# Redesigning a two-helix face against a DUF2267 domain: a step-by-step review

The target is a DUF2267 domain-containing protein from Micromonospora. The binder is a minibinder of 64 residues.

Target sequence: MEYEQMIATVRQRADLGENEAVRSVQAVLSVLGERLAGQEADNLAAQLPERLNTSVTRNPQGRRWDIGDFLKHVGDREQVANADQVRLHAQAVLRTVAEALNDDERHDLLAQLPGGIIDLFGVPTPRG

Starting binder sequence: QDFDLDDPDDEAELGRRAKAYGSYIIRKIRAGEPVSAKRMRSHDYYLDLWGEARRRRREREARQ

Modelled complex:
């Protein structure tokens, strides 16, 4: 999935303007990168378009954030105070990121996140 | 069960357990089926211990 396609998808899912969508994407990737241990964050970044892979912030030890901590930090970084809006933004971004990964890489990433964050990704089901 | 978070064999076992429970949760969500609170707690428990074990290992390596 290319950069422009990812941004357009997030705009549609979260009903955001372009600048807001870029900010939300950058915030979520940054927080997700810090939640992951260093190698997992590197693996995620390597699968993203180059314009987005630098948004994945590293923490060598990984933060031990649950879903509540995760969403609080997303809101702080995207400068959005409304918790329901932050959850909507995070869900839109995480689902879009999950769709950009191949099945094995998506599974490996999701399996290494707390259950509350896995749920927020909303693992895609086959459409039929 | 007692884990030695400084033992590399226990670190590997914790990783394996965390990933196995994570895979189970993903499979249930994909199938539209509920995940029991016990399974969610088990996943989060092993994931947390595995994270701490890796943190300790990286700190030891940084001091060498």
């Amino acid at each position: 999935m290319e950069y422009e396609q990812m941004i357009a998808t997030v705009r549609q899912r979260a009903d955001l303007g372009e600048n807001e969508a870029v900010r939300s994407v950058q915030a979520v990737l940054s927080v997700l990168g810090e939640r992951l241990a260093g190698q997992e964050a590197d693996n995620l970044a390597a699968q993203l378009p180059e314009r987005l892979n630098t948004s994945v912030t590293r923490n060598p030890q990984g933060r031990r954030w649950d879903i509540g901590d995760f969403l609080k930090h997303v809101g702080d970084r995207e400068q959005v105070a409304n918790a329901d809006q932050v959850r909507l933004h995070a869900q839109a971004v995480l689902r879009t990121v999950a769709e950009a990964l191949n099945d094995d890489e998506r599974h490996d990433l999701l399996a290494q996140l707390p259950g509350g964050i896995i749920d927020l990704f909303g693992v895609p089901t086959p459409r039929g | 069960q007692d884990f030695d978070l400084d033992d590399p064999d226990d670190e590997a076992e914790l990783g394996r357990r965390a990933k196995a429970y994570g895979s189970y949760i993903i499979r249930k969500i994909r199938a539209g089926e509920p995940v029991s609170a016990k399974r969610m707690r088990s996943h989060d428990y092993y994931l947390d211990l595995w994270g701490e074990a890796r943190r300790r290992r990286r700190e030891r390596e940084a001091r060498q």

Everything said here about structure or binding comes from computed predictions; nothing has been measured.

The target site has a greasy centre and a charged rim. The centre is formed by L110, A111, L113, P114, I118 and V123, with G115 and G122 leaving room between larger side chains. Around it sit the positive residues R35, R64 and R106, the negative residues E40 and D119, and the polar residues Q39, Q61, H107 and Q112.

The starting binder covers this site with two helices. On helix 1, I25, I26 and I29 lie against the greasy centre, while S23 hydrogen-bonds to target H107. On helix 2, M40 and L47 add further greasy contact, and H43 and D44 hydrogen-bond to the target backbone at L113 and G115. Further along helix 2, binder E52 pairs with target R64, and binder R54 pairs with target E40.

Each step below changes the best design so far, called the reference, and is compared with it.

## Step 1: I29V + E52Q

The grip of the I29V + E52Q variant on the target is predicted to tighten, so both mutations enter the reference. In the starting design, I29 on helix 1 touches target I118, D119 and V123. The smaller V29 rests on G122 and V123 instead. On helix 2, E52 loses its negative charge and with it the salt bridge to target R64; Q52 makes only slight contact there. Nearby, binder R55 gains a hydrogen bond to the backbone of target G62. The modelled gain therefore comes despite a lost charge pair, and the two mutations cannot be credited separately.

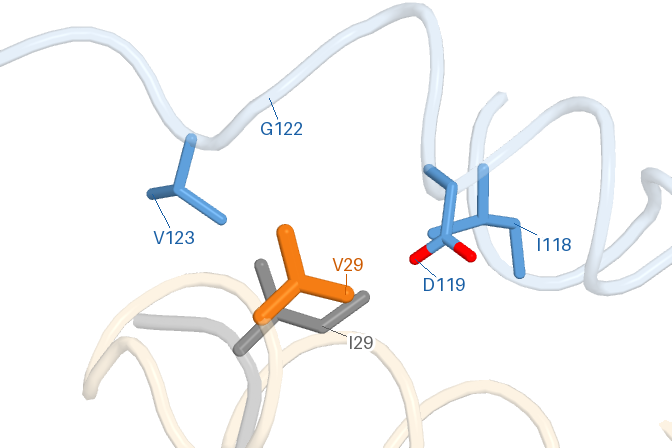
Close-up of I29V near target I118, D119, G122 and V123, with the old side chain in gray, the new one in orange and the target's residues in blue. In every panel, a dashed line is a polar contact in that particular model; the discussion ignores those that don't recur across predictions.

## Step 2: H43Y

The binder is altered by H43Y, and its predicted grip on the target is greatly loosened; H43 stays in the reference. This histidine, on helix 2, hydrogen-bonds to the backbone of target L113 and lies against P114. Tyrosine is larger and aromatic, and it could in principle still offer a hydrogen bond. With it in place, however, the prediction does not settle on a reliable complex. The old contacts show what is at stake here, but they do not explain so large a drop.

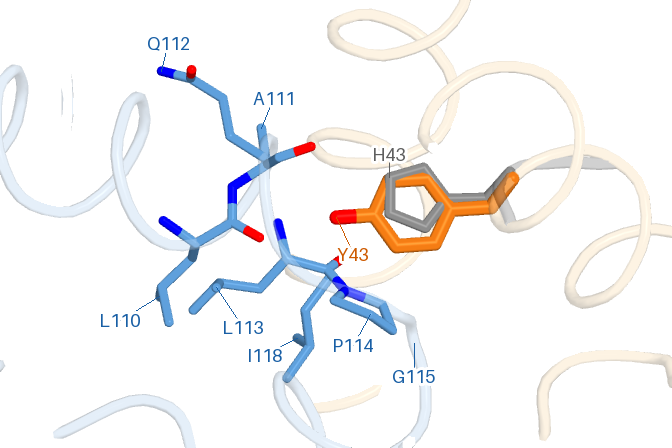
Close-up of H43Y, with the variant laid onto the earlier design's pose, near target L110, A111, Q112, L113, P114, G115 and I118.

## Step 3: V29A + D44L + E59R

Scoring of V29A + D44L + E59R against the target places it below the reference, a plain predicted loss, and none of the three is kept. The modelled binder moves to a different pose. A29 now touches target L110 and I118. D44 had hydrogen-bonded to the backbone of G115 and rested on P114; its replacement, L44, lies against target R13, R95 and E99. At the far end of helix 2, E59 had only a slight contact with Q61, and R59 has no lasting one. A greasy leucine cannot replace the hydrogen bond of an aspartate side chain, which may contribute, but the three changes are not separated.

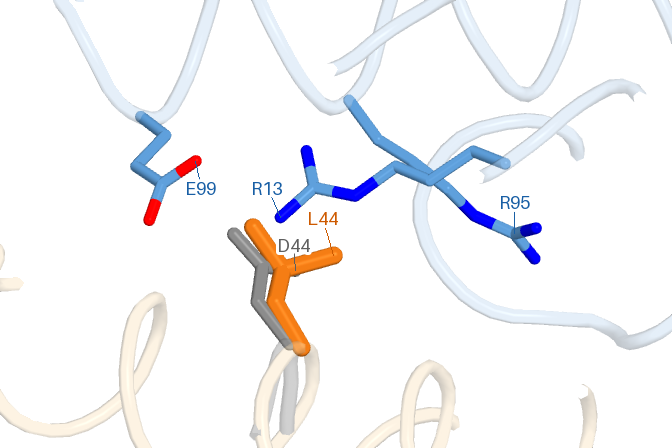
Close-up of D44L, with the old binder laid onto the new pose, near target R13, R95 and E99.

## Step 4: G22A

If the binder is given G22A, it will likely bind the target better, and A22 joins the reference. G22 sits on helix 1 and only grazes target A111 and I118. The added methyl group gives A22 a firmer contact with A111. Elsewhere the changes are mixed: binder R54 gains a hydrogen bond to target Q112, while I26 gives up its contact with A111 and R55 its hydrogen bond to the backbone of G62. A likely reason for the predicted gain is that a small greasy side chain suits a small greasy neighbour.

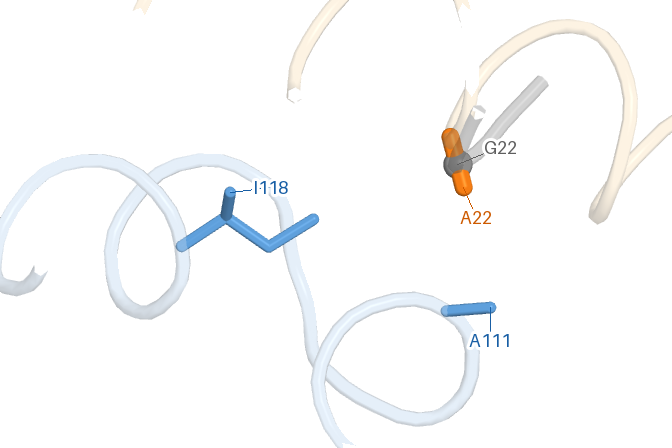
Close-up of G22A near target A111 and I118.

## Step 5: L47I + Q52M + E59L

Upon L47I + Q52M + E59L, the complex with the target is predicted to form far less readily, and the reference is unchanged. All three positions are on helix 2. L47 is the best placed of them, lying against target Q112, L113 and P114. Q52 and E59 have only marginal contacts, with R64 and Q61 respectively. The variant gives no dependable bound model, so its new contacts cannot be read. L47 has the most to lose, but this combination does not show which mutation does the damage.

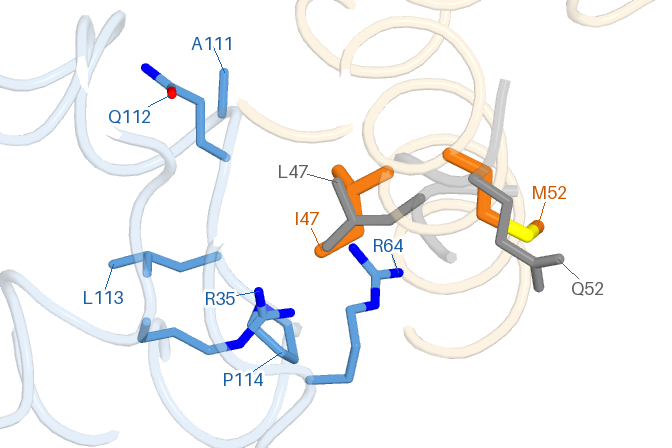
Close-up of L47I and Q52M near target R35, R64, A111, Q112, L113 and P114.

## Step 6: R54Y

The grip of the R54Y variant on the target loosens greatly in the prediction, so R54 remains. On helix 2, this arginine forms a salt bridge with target E40 and a hydrogen bond to Q112. Tyrosine has bulk and a hydroxyl group but no positive charge, so it cannot form the salt bridge. That is the likeliest reason for the loss, though no trustworthy pose of the variant exists to confirm it.

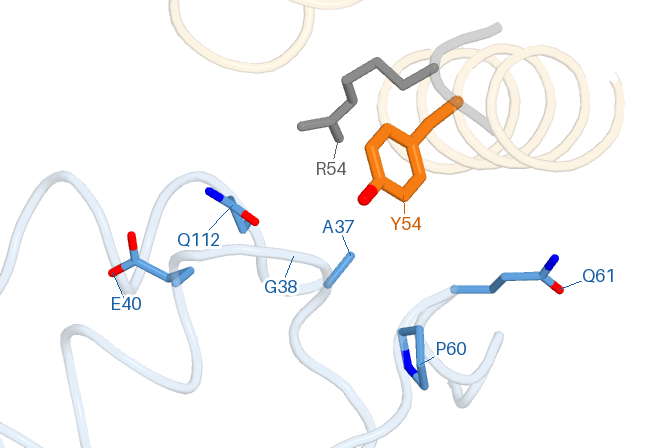
Close-up of R54Y near target A37, G38, E40, P60, Q61 and Q112.

## Step 7: D44A

The binder is altered by D44A, and its grip on the target is thereby much loosened, according to the prediction. D44 is retained. In the reference its side chain hydrogen-bonds to the backbone of target G115 and also touches P114. Alanine is small enough to fit but has no group that can make that hydrogen bond. Since this is the only mutation, the predicted loss belongs to position 44, and the missing hydrogen bond is the natural suspect.

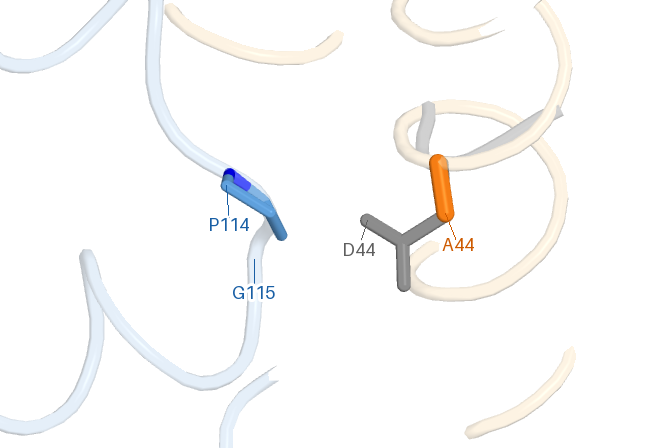
Close-up of D44A, with the variant laid onto the earlier design's pose, near target P114 and G115.

## Step 8: M40Y

Scoring of M40Y against the target places it far below the reference in predicted binding, and M40 is kept. M40, near the start of helix 2, rests against target G115. Tyrosine exchanges a flexible, greasy side chain for a bulkier, rigid ring with a polar end. The model no longer finds a convincing way to dock. The ring may simply be a poor fit beside G115, though this is an inference from size and shape alone.

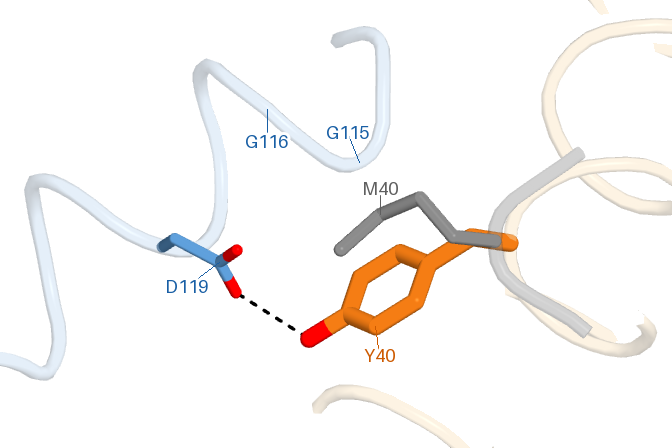
Close-up of M40Y near target G115, G116 and D119.

## Step 9: M40Q + D44E + R54S

If the binder is given M40Q + D44E + R54S, it will likely bind the target much worse; the reference stands. The three mutations strike three working contacts on helix 2. M40 touches target G115, D44 hydrogen-bonds to the backbone of G115, and R54 pairs with E40 and hydrogen-bonds to Q112. Glutamine is more polar than methionine, glutamate keeps the charge of aspartate but is longer, and serine is short and uncharged. Losing the positive charge at position 54 probably hurts, but the shares of the three cannot be told apart.

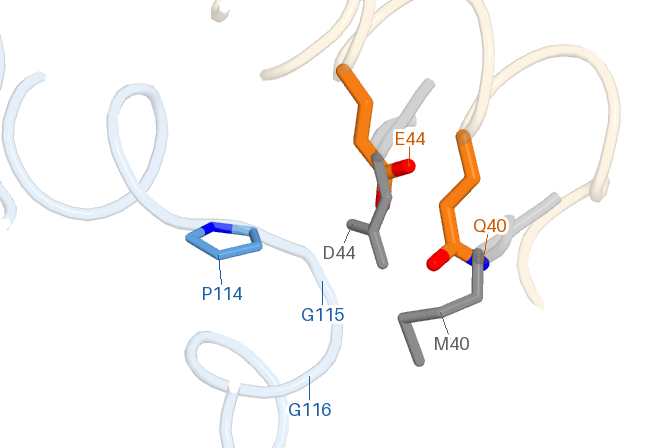
Close-up of D44E and M40Q near target P114, G115 and G116.

## Step 10: R55T

Upon R55T, the complex with the target is predicted to form about as readily as before, and the reference keeps R55. This helix 2 arginine lies against target Q61 but also comes close to R64, which carries the same charge. T55 is shorter and neutral, and it still touches Q61. Relief from the like charge may offset the loss of arginine's reach, which would leave little net change.

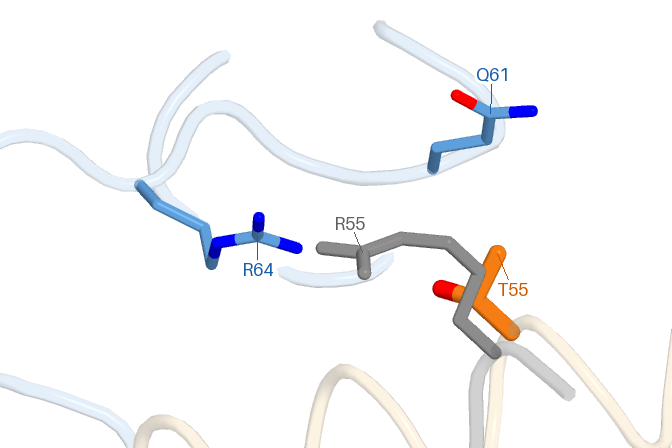
Close-up of R55T near target Q61 and R64.

## Step 11: I26H + W50F + R55A

The grip of the I26H + W50F + R55A variant on the target loosens greatly, again as a prediction, and none of the mutations is adopted. I26 on helix 1 lies against target H107 and L110, and W50 on helix 2 covers part of Q112. R55 touches Q61 while sitting close to the like-charged R64. Histidine is far more polar than isoleucine, a poor match for greasy L110, and this may be part of the problem. Phenylalanine keeps an aromatic ring but is smaller than tryptophan. No stable bound model emerges, and the effects stay entangled.

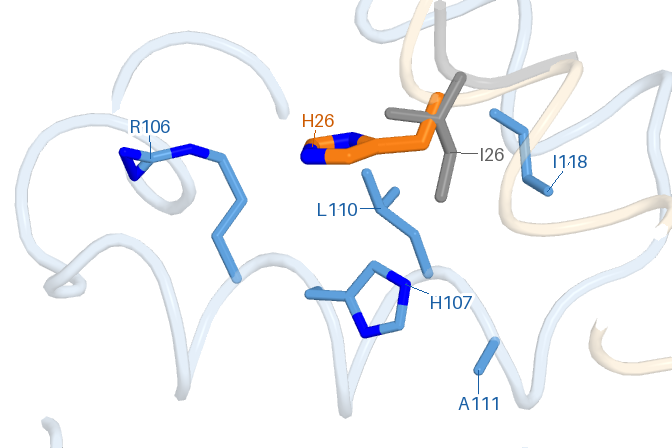
Close-up of I26H near target R106, H107, L110, A111 and I118.

## Step 12: L47I

The binder is altered by L47I alone, and its predicted grip on the target is greatly loosened. L47 stays. Leucine and isoleucine are equally greasy and have the same number of atoms; they differ in where the side chain branches. L47 touches target Q112, L113 and P114, and the model loses its bound pose when only that branching changes. Shape, rather than greasiness, therefore seems to matter here. The result also shows that L47I is enough by itself to cause a large predicted loss, as seen in the combination of step 5.

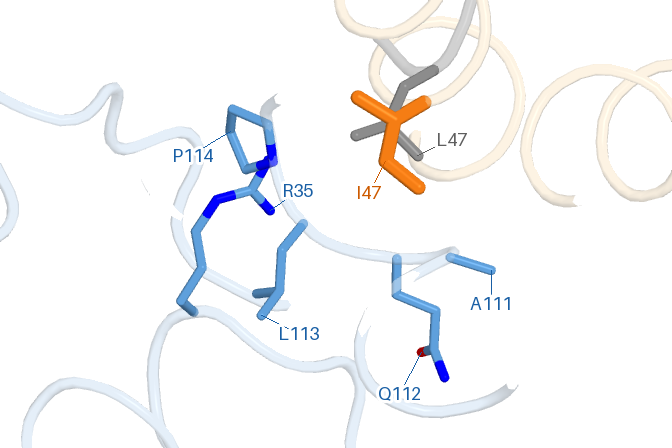
Close-up of L47I near target R35, A111, Q112, L113 and P114.

## Step 13: G51Q

Scoring of G51Q against the target places it above the reference, a plain predicted improvement, and Q51 is carried forward. G51 lies on helix 2 and has no lasting contact with the target. The longer, polar Q51 just reaches target Q112. So slight a contact hardly explains the gain. Glycine is generally unfavourable within a helix, so a steadier helix 2 may be part of the answer.

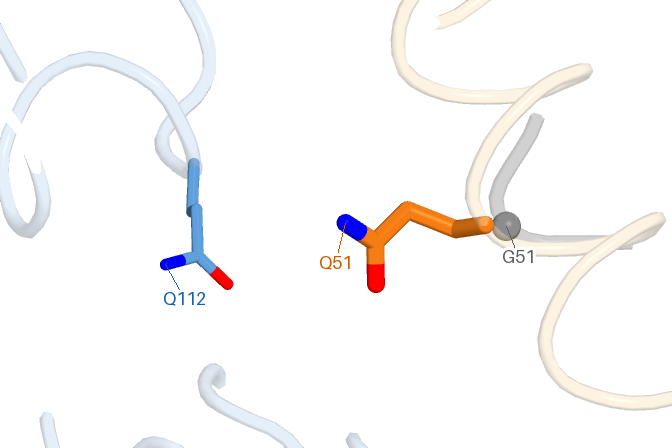
Close-up of G51Q near target Q112.

## Step 14: R30Q + D44E + L47T

If the binder is given R30Q + D44E + L47T, it will likely bind the target much worse, and the reference does not change. R30 on helix 1 lies against target V123. On helix 2, D44 holds the backbone of G115, and L47 covers Q112, L113 and P114. Threonine is smaller and more polar than leucine, so it probably covers this greasy surface less well. The prediction yields no reliable pose, and neither R30Q nor D44E can be judged from this combination.

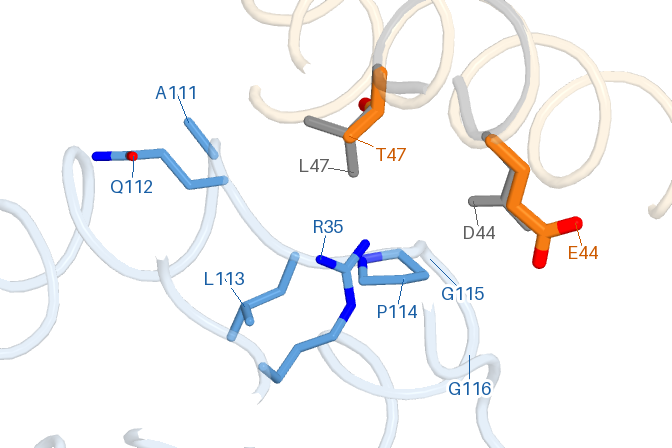
Close-up of L47T and D44E, with the variant laid onto the earlier design's pose, near target R35, A111, Q112, L113, P114, G115 and G116.

## Step 15: H43Y

Upon H43Y, the complex with the target is now predicted to form more readily, and Y43 enters the reference. The histidine had hydrogen-bonded to the backbone of target L113 and touched P114. Y43 hydrogen-bonds to the backbone of both A111 and L113 and spreads over L113, P114, G115 and I118. Binder I26 regains contact with A111, and Q51 gains a hydrogen bond to the backbone of Q112, while D44 loses its contact with P114. The larger aromatic side chain plausibly covers more of the greasy centre.

The same mutation failed in step 2. Since then the reference has acquired G22A and G51Q, so the predicted effect of Y43 depends on its surroundings. Which of the two matters, or whether both do, is not resolved.

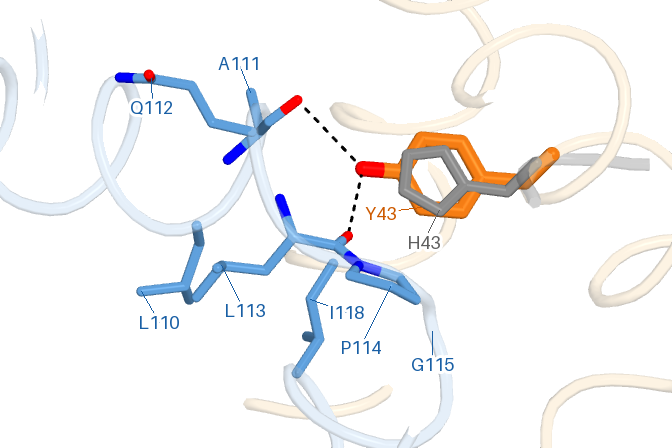
Close-up of H43Y near target L110, A111, Q112, L113, P114, G115 and I118.

## Step 16: E33K + Q52E + R55A

The grip of the E33K + Q52E + R55A variant on the target neither tightens nor loosens appreciably in the prediction, and the reference is left as it was. Position 33, in the loop between the helices, has no lasting target contact with either residue. E52 grazes R64 much as Q52 does. R55 had touched Q61 and hydrogen-bonded to the backbone of Q61 and G62, but it also sat close to like-charged R35; A55 gives up all of this. D44 regains its contact with P114. Lost hydrogen bonds and relieved repulsion may roughly cancel.

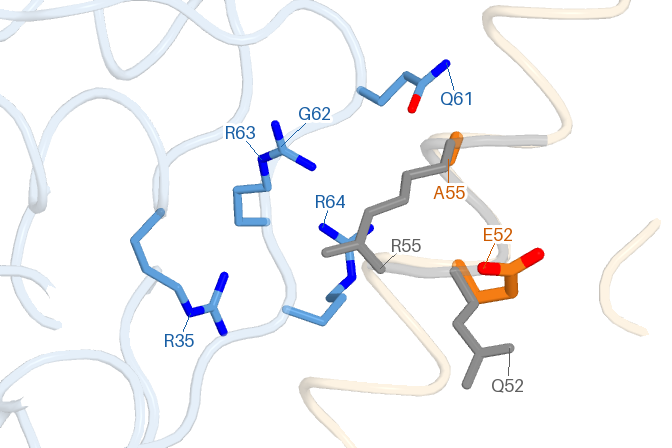
Close-up of R55A and Q52E near target R35, Q61, G62, R63 and R64.

## Step 17: A18S + Q52E + R55A

The binder is altered by A18S + Q52E + R55A, and its grip on the target is thereby tightened, as far as the prediction shows. All three mutations are carried forward. E52 now forms a salt bridge with target R64, where opposite charges suit each other. A55 only grazes Q61, and the arginine's proximity to R35 is gone. W50 regains contact with Q112 and D44 with P114, while I26 loses A111. S18, on helix 1, has no lasting target contact, just like A18.

Q52E and R55A also appear in step 16, without a gain. The difference lies in having A18S rather than E33K, but whether the serine helps or the lysine holds the other variant back remains open.

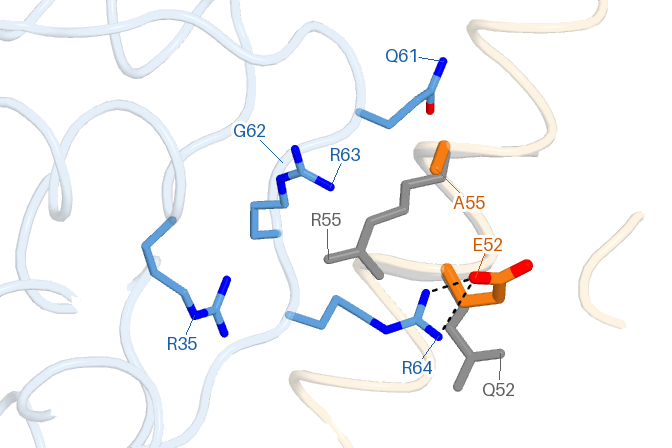
Close-up of R55A and Q52E near target R35, Q61, G62, R63 and R64.

## The final design

The variant from step 17 is the overall best, and it is predicted to bind far better than the starting design. It carries A18S, G22A, I29V, H43Y, G51Q and R55A; position 52 has returned to its original glutamate.

Final binder sequence: QDFDLDDPDDEAELGRRSKAYASYIIRKVRAGEPVSAKRMRSYDYYLDLWQEARARRREREARQ

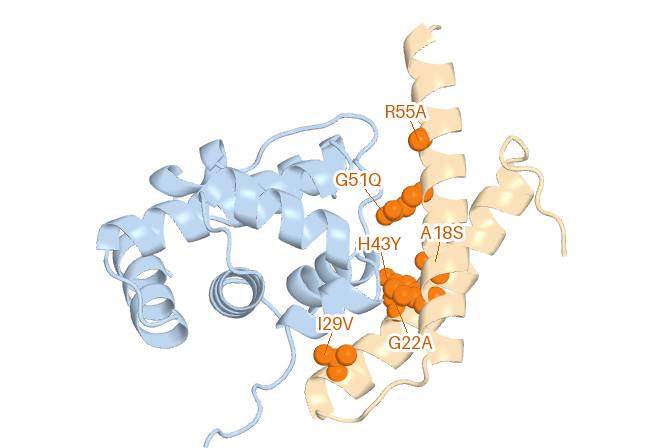
The whole final complex, with the target in pale blue, the binder in pale orange and the side chains that differ from the start as orange spheres.

## What this target wants from a binder

The predictions favor a greasy, closely fitted core. On helix 2, L47 should stay leucine: even isoleucine alone brings a large predicted loss. M40 should not become tyrosine, and glutamine there appears only in a failed combination. Y43 is favored over histidine, but only in the later background, so it is best kept together with A22 and Q51. On helix 1, small A22 suits target A111, and I25, I26 and V29 cover the ground around L110 and I118. The evidence for V29 is shared with a second mutation, and I26 was tested only in a group.

Polar groups must meet specific partners. D44 holds the backbone of G115, and removing its side chain is costly; glutamate there was never tested alone. R54 should keep its positive charge facing E40. In the final model, S23 also reaches H107, D48 pairs with R64, and R58 pairs with E40, though none of these three was tested by mutation.

The edge of the interface is more forgiving. Position 52 accepts glutamine or glutamate, and glutamate can pair with R64. Position 55 does not need arginine: threonine alone is neutral, and alanine is present in the best design. What the predictions advise against is extra positive charge near R35 and R64, loss of charge opposite E40, and reshaping the side chains that meet L113, P114 and G115. They also suggest retesting a failed mutation once its surroundings have changed.